# Reading an antibody interface with an ANTAR domain-containing protein

The starting design is an antibody Fv that sits against a largely helical surface of an ANTAR domain-containing protein from Myxococcia, reaching it with all three heavy-chain CDR loops and CDR-L3. Every structure and binding outcome here is a computational prediction, with no experimental measurement behind it.

Target sequence: MGASFESEPGRAGLSAGAGNEDGTPARAAGTASRPDYDRDLGVIEAITIVTRSCPNGGAIAVARQALEAIKTGGPEVLRQQAYFVLIAIRGWRGERARQVHRSLSRYLGLESDD

Starting design: VH: QVQLQESGPGLVKPSETLSLTCTVSGGSIDSKYAFWGWIRQPPGKGLEWIGSIDRHGIISYNPSLKSRVTISVDTSKNQFSLKMNSMTAADTAVYYCAREDVLEDVDFDPVFLLTLAYWGQGTLVTVSS VL: QSALTQPPSVSGAPGQRVAISCTGSSANFGAGNYIHWYQQLPRTAPKLLIYGNNKRPSGVPDRFSGSQSGTSASLVITGLQPEDEADYFCQSFFFNPENSVFGTGTKVTVL

Binder residues carry H: for the heavy chain or L: for the light chain, and target residues have no prefix. Numbering runs sequentially along each chain.

H:Phe35 lies against Tyr83, Phe84 and Ile87. In CDR-H2, H:Asp54 hydrogen-bonds to Tyr83, H:His56 to Asp113 and H:Ser60 to Gln80, while H:Ile58 rests on Gln80 and Tyr83. CDR-H3 reaches Asn56 and Gly91. From the light chain, L:Phe94 covers Ala61, Val62 and Gln65, and L:Phe95 spans Val62 and Ile87.

Each mutant is built on and compared with the incumbent, the best design so far.

## 1. L:Phe94 to Tyr

Is predicted binding lost with L:Phe94 to Tyr?

Result: Yes, it declines. The original ring lies across Ala61, Val62 and Gln65, and the mutant cannot be placed reliably on the target. Tyrosine adds only a hydroxyl, which may be costly to bury against this partly nonpolar patch.

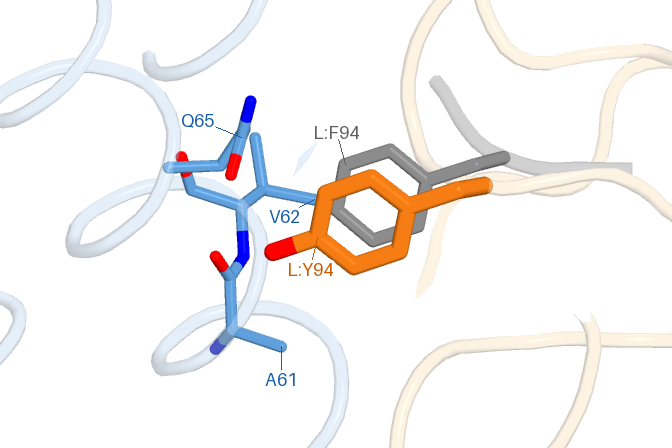
L:Phe94 to Tyr, with the old side chain in gray, the new one in orange, and target residues Ala61, Val62 and Gln65 in blue. In every panel, a dashed line is a polar contact in that particular model; some don't hold up in repeat predictions, and the text doesn't count them.

## 2. L:Phe94 to Thr and L:Phe95 to Tyr

Say we put L:Phe94 to Thr and L:Phe95 to Tyr into the binder. Gain, loss, or no real change in predicted binding?

Result: Loss. Both phenylalanines touch Val62 in the incumbent, whereas the mutant's position is uncertain. Removing one ring and making the other more polar plausibly erodes a hydrophobic contact, though the two effects cannot be separated.

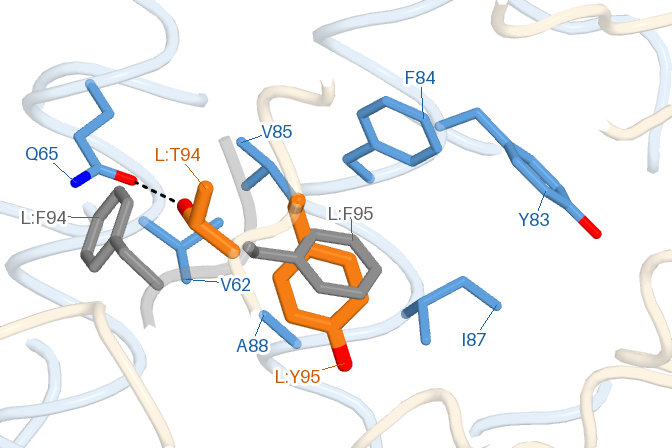
L:Phe94 to Thr and L:Phe95 to Tyr, near Val62, Gln65, Phe84 and Ile87.

## 3. H:Ile58 to Pro

Does H:Ile58 to Pro strengthen the modelled binding to the target?

Result: No, modelled binding gets weaker. Isoleucine leans on Gln80 and Tyr83, and no dependable arrangement emerges with proline. Its shorter reach and constrained backbone could disturb both this contact and the shape of CDR-H2.

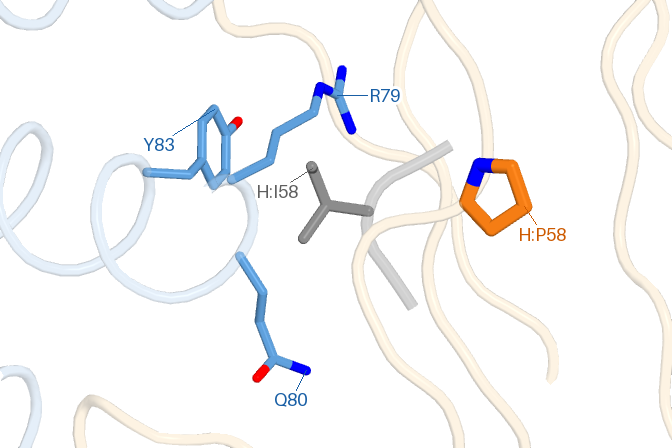
H:Ile58 to Pro beside Arg79, Gln80 and Tyr83.

## 4. L:Phe95 to Val and L:Asn99 to Thr

If the binder carried L:Phe95 to Val and L:Asn99 to Thr, would its predicted binding get stronger?

Result: No, it would weaken instead. L:Phe95 bridges Val62 and Ile87, while L:Asn99 only grazes Gln65. Valine may be too short to make that bridge, but the mutant's contacts are unresolved and either substitution could be responsible.

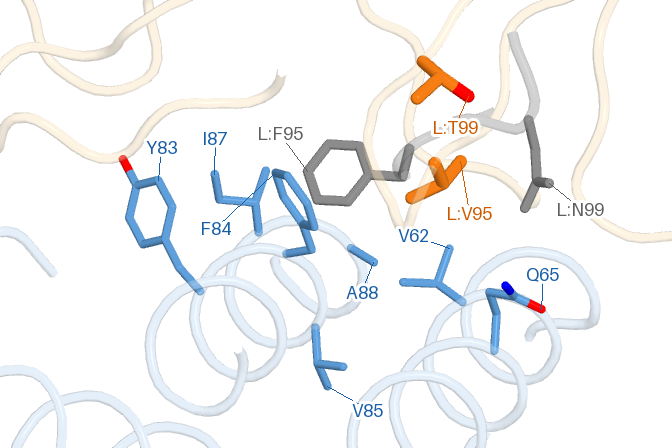
L:Phe95 to Val and L:Asn99 to Thr, near Val62, Gln65, Phe84 and Ile87.

## 5. L:Asn96 to Ser

Is computed binding lost with L:Asn96 to Ser?

Result: Yes, it declines. The asparagine merely brushes Gln81 and Phe84, and the mutant has no trustworthy placement, so the contacts do not explain the loss. A light contact is no guarantee that a residue is free to change.

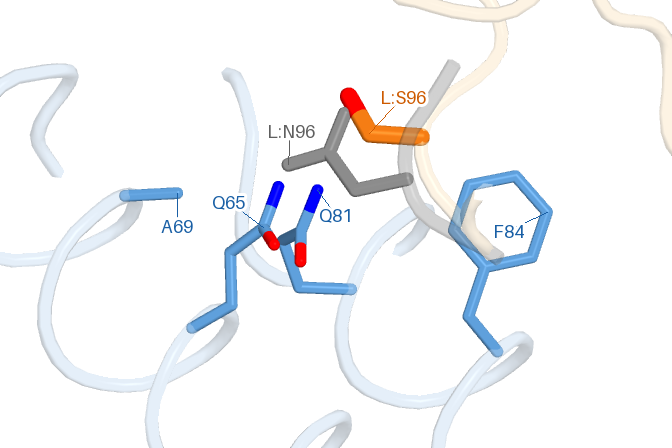
L:Asn96 to Ser with Gln65, Ala69, Gln81 and Phe84.

## 6. L:Phe94 to Ser

Say we engineer L:Phe94 to Ser into the binder. Is the prediction a gain, a loss, or no real change in binding?

Result: Loss. A small polar side chain replaces the ring over Ala61, Val62 and Gln65, and the complex becomes uncertain. Together with the tyrosine result, this suggests that the patch prefers a broad side chain without a polar group.

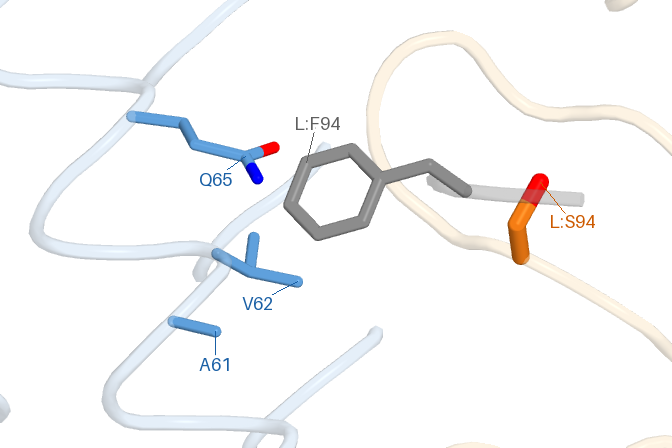
L:Phe94 to Ser facing Ala61, Val62 and Gln65.

## 7. H:Glu104 to Trp

Does H:Glu104 to Trp strengthen predicted binding?

Result: No, it gets weaker. The glutamate has no consistent target partner in this design, and the tryptophan mutant cannot be positioned with confidence. The contacts offer no explanation, although so bulky a ring might alter how CDR-H3 lies.

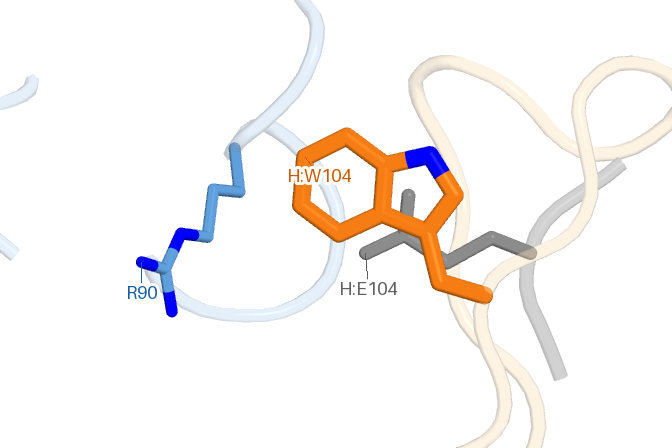
H:Glu104 to Trp near Arg90.

## 8. H:Phe35 to Ile and L:Asn96 to Tyr

If the binder carried H:Phe35 to Ile and L:Asn96 to Tyr, would binding be expected to get stronger?

Result: No, it is expected to weaken instead. The pair removes the ring that meets Tyr83, Phe84 and Ile87, and adds bulk where L:Asn96 skims Gln81 and Phe84. Lost aromatic contact and crowding are both possible, with no reliable model of the mutant complex to distinguish them.

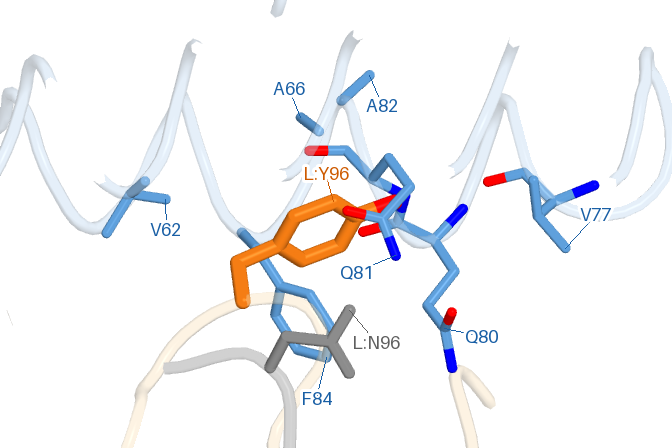
L:Asn96 to Tyr among Val62, Val77, Gln80, Gln81 and Phe84.

## 9. H:His56 to Glu and H:Ile58 to His

Is modelled binding lost with H:His56 to Glu and H:Ile58 to His?

Result: Yes, it declines, and the starting design remains the incumbent. H:His56 nestles against Tyr83 and Leu110 and hydrogen-bonds to Asp113, while H:Ile58 meets Gln80 and Tyr83. How the mutant sits is unclear, but glutamate could repel Asp113, and histidine may be a poor substitute for isoleucine's nonpolar surface.

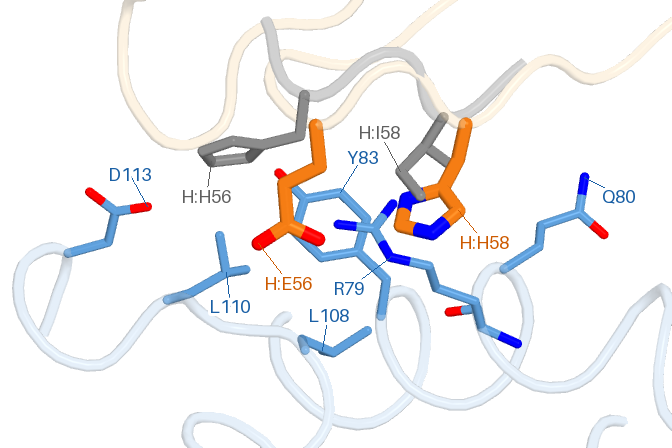
H:His56 to Glu and H:Ile58 to His, with Gln80, Tyr83, Leu110 and Asp113.

## 10. H:Phe112 to Pro

Say we introduce H:Phe112 to Pro. Gain, loss, or no real change in computed binding?

Result: Gain, and this mutant becomes the incumbent. The phenylalanine makes no lasting target contact, but proline settles against Ile87 and Ala88. Elsewhere, L:Phe95 gives up its contact with Val62.

Proline restricts the backbone, and here it may hold CDR-H3 in a shape that brings its compact ring onto a nonpolar part of the helix. A smaller side chain can make more contact if it is better placed.

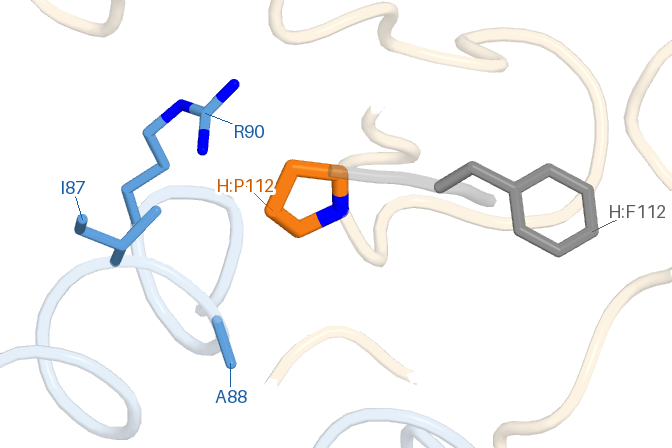
H:Phe112 to Pro beside Ile87, Ala88 and Arg90.

## 11. H:Asp109 to Gly and L:Gly32 to Phe

Do H:Asp109 to Gly and L:Gly32 to Phe strengthen predicted binding?

Result: No, it gets weaker. The new phenylalanine covers Gly58 and Ala61, which L:Gly32 hardly reaches, but the hydrogen bond from H:Asp109 to Asn56 disappears and the binder shifts.

H:Lys32 gains a hydrogen bond to the Asp113 backbone, and L:Phe95 returns to Val62. In exchange, the H:Ile59 backbone loses its bond to Gln80, H:Val111 leaves Ala59, and L:Asn96 leaves Phe84. The new contacts apparently fail to repay what is lost.

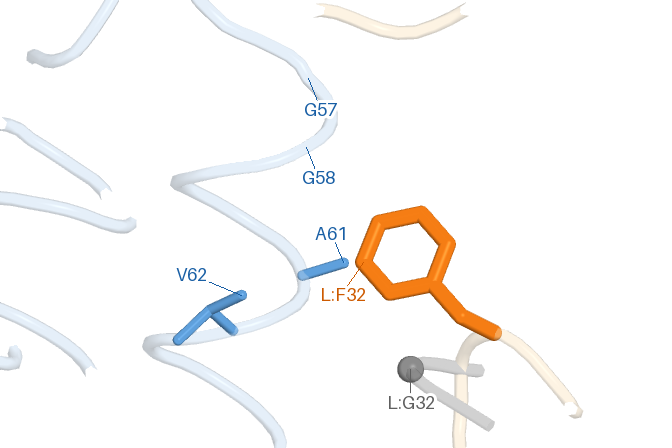
L:Gly32 to Phe with Gly57, Gly58, Ala61 and Val62.

## 12. H:Ile58 to Leu and H:Asp109 to Asn

If the binder carried H:Ile58 to Leu and H:Asp109 to Asn, would its modelled binding get stronger?

Result: No, it would weaken sharply. In the incumbent, H:Ile58 rests on Gln80 and Tyr83 and H:Asp109 bonds to Asn56; the mutant finds no convincing fit. Both substitutions look conservative, yet moving a side-chain branch, removing a charge, or doing both seems to matter greatly.

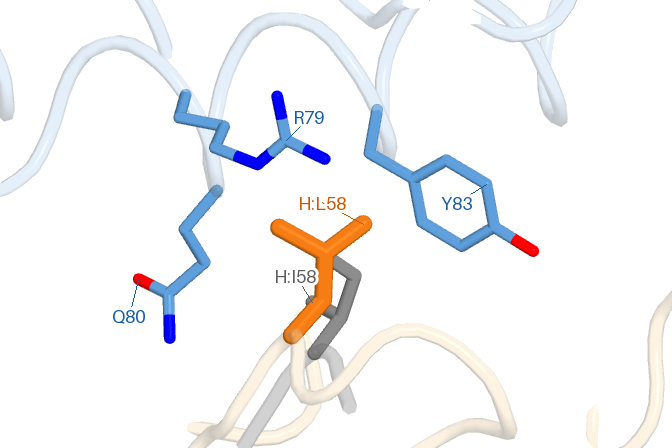
H:Ile58 to Leu next to Arg79, Gln80 and Tyr83.

## 13. H:Glu104 to Tyr and H:Val111 to Pro

Is predicted binding lost with H:Glu104 to Tyr and H:Val111 to Pro?

Result: No, it is gained, and both substitutions join H:Pro112 in the incumbent. H:Glu104, which by this stage forms a salt bridge with Arg90, gives way to a tyrosine that only just reaches that residue. H:Val111 touches Gly58 and Ala59, whereas proline meets Gly58, Val62 and Ala88 as the binder repositions.

Positions H:110 to H:112 are now all proline, possibly making a stiff segment that fits against small target side chains. Neither substitution is tested alone, so the credit belongs to the pair.

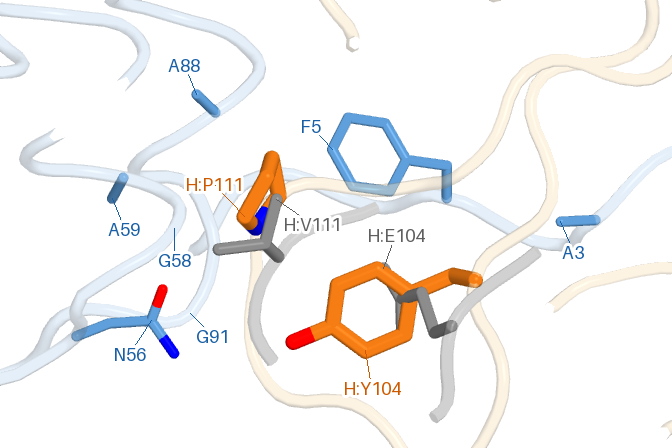
H:Val111 to Pro and H:Glu104 to Tyr, with Asn56, Gly58, Ala59, Ala88 and Gly91.

## 14. H:Ile58 to Leu and L:Phe94 to Tyr

Say we combine H:Ile58 to Leu with L:Phe94 to Tyr. Gain, loss, or no real change in predicted binding?

Result: Loss, and a large one. H:Ile58 now contacts Arg79 as well as Gln80 and Tyr83, and L:Phe94 still covers Ala61, Val62 and Gln65. The mutant yields no credible bound arrangement. Leucine at H:58 features in both this steep decline and that of mutant 12, which makes it suspect, but the tyrosine is already unfavorable alone in mutant 1.

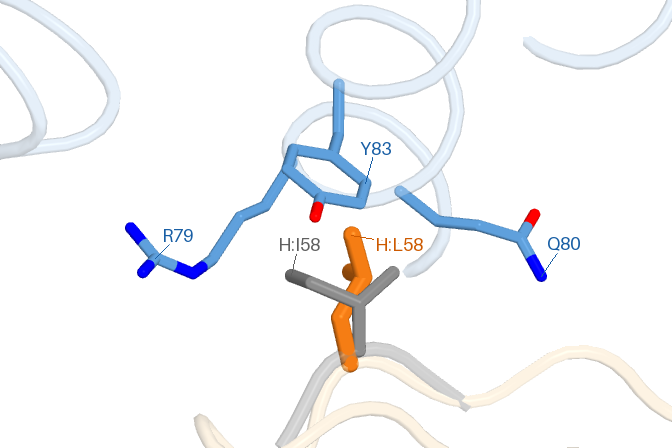
H:Ile58 to Leu, overlaid on the earlier complex at Arg79, Gln80 and Tyr83.

## 15. L:Phe94 to Leu

Does L:Phe94 to Leu strengthen computed binding?

Result: No, it gets much weaker. Leucine keeps the contact with Gln65 but loses Ala61 and Val62. The binder moves, and a hydrogen bond from L:Glu98 to Gln80 breaks. Hydrophobicity alone appears insufficient here, and the reach and flat face of phenylalanine probably matter too.

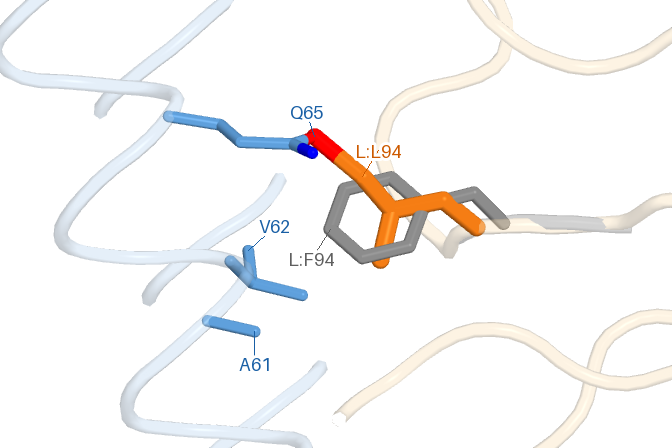
L:Phe94 to Leu with Ala61, Val62 and Gln65.

## 16. H:Ala34 to Val and H:Ile59 to Thr

If the binder carried H:Ala34 to Val and H:Ile59 to Thr, would its predicted binding get stronger?

Result: Yes, it would get stronger, and both substitutions are kept. Neither alanine nor valine at H:34 steadily touches the target, and the backbone hydrogen bond from H:59 to Gln80 fades to a glancing contact.

The gains lie elsewhere: H:Ser60 closes against Gln80, L:Phe95 reaches Ala88, and L:Asn96 hydrogen-bonds to Gln80 as L:Glu98 lets go of it. The pair may act indirectly, by adjusting how neighboring loops sit.

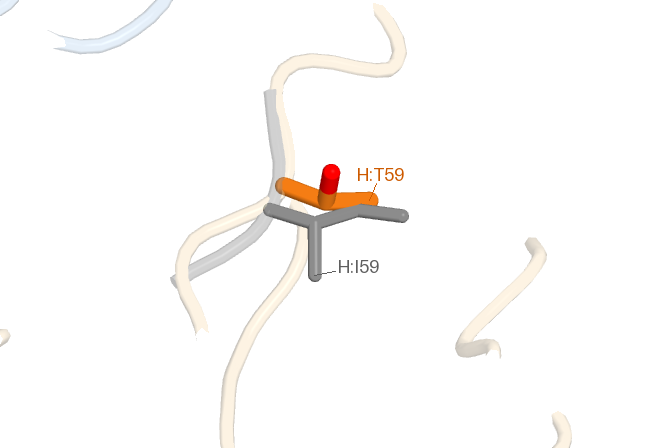
H:Ile59 to Thr, with no target residue near enough to be drawn.

## The final design and what the target favors

Mutant 16 is the best design overall, with far better predicted binding than the start. It carries H:Ala34 to Val, H:Ile59 to Thr, H:Glu104 to Tyr, H:Val111 to Pro and H:Phe112 to Pro, and its interface is modelled with confidence.

Final design: VH: QVQLQESGPGLVKPSETLSLTCTVSGGSIDSKYVFWGWIRQPPGKGLEWIGSIDRHGITSYNPSLKSRVTISVDTSKNQFSLKMNSMTAADTAVYYCAREDVLYDVDFDPPPLLTLAYWGQGTLVTVSS VL: QSALTQPPSVSGAPGQRVAISCTGSSANFGAGNYIHWYQQLPRTAPKLLIYGNNKRPSGVPDRFSGSQSGTSASLVITGLQPEDEADYFCQSFFFNPENSVFGTGTKVTVL

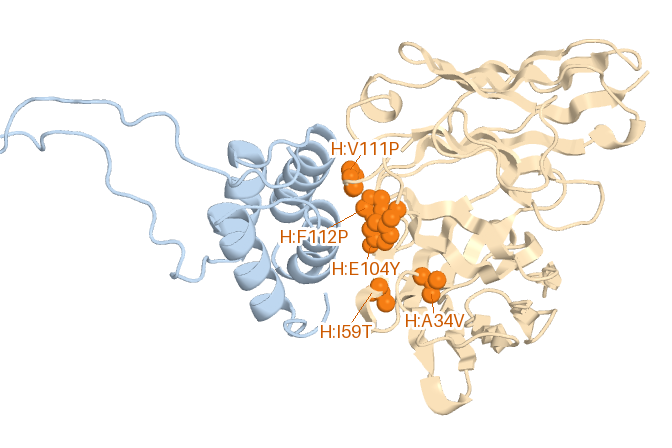
The final complex, with the target in pale blue, the binder in pale orange, and side chains that differ from the start as orange spheres.

The predictions favor aromatic rings against the target's helices: L:Phe94 over Ala61, Val62 and Gln65, L:Phe95 on Phe84, Ile87 and Ala88, and H:Phe35 on Tyr83 and Phe84. The evidence is firmest at L:94, where tyrosine, serine and leucine each fall short alone. The other two rings are changed only in paired substitutions.

Around these rings, the favored design keeps the branched H:Ile58 against Gln80 and Tyr83 and supplies hydrogen-bond partners: H:Asp54 for Tyr83, H:His56 for Asp113, H:Ser60 for Gln80, and L:Asn96 for Gln80 and Gln81. In CDR-H3, the predictions favor proline at H:112, and proline at H:111 together with H:Tyr104, which ends up lying against Arg90.

They argue against replacing the CDR-L3 phenylalanines, shortening L:Asn96 or putting proline at H:58. Less directly, they caution against leucine at H:58, an acid facing Asp113, and removing H:Asp109. Predicted binding improves when the aromatic core stays intact and the heavy-chain loops around it are adjusted.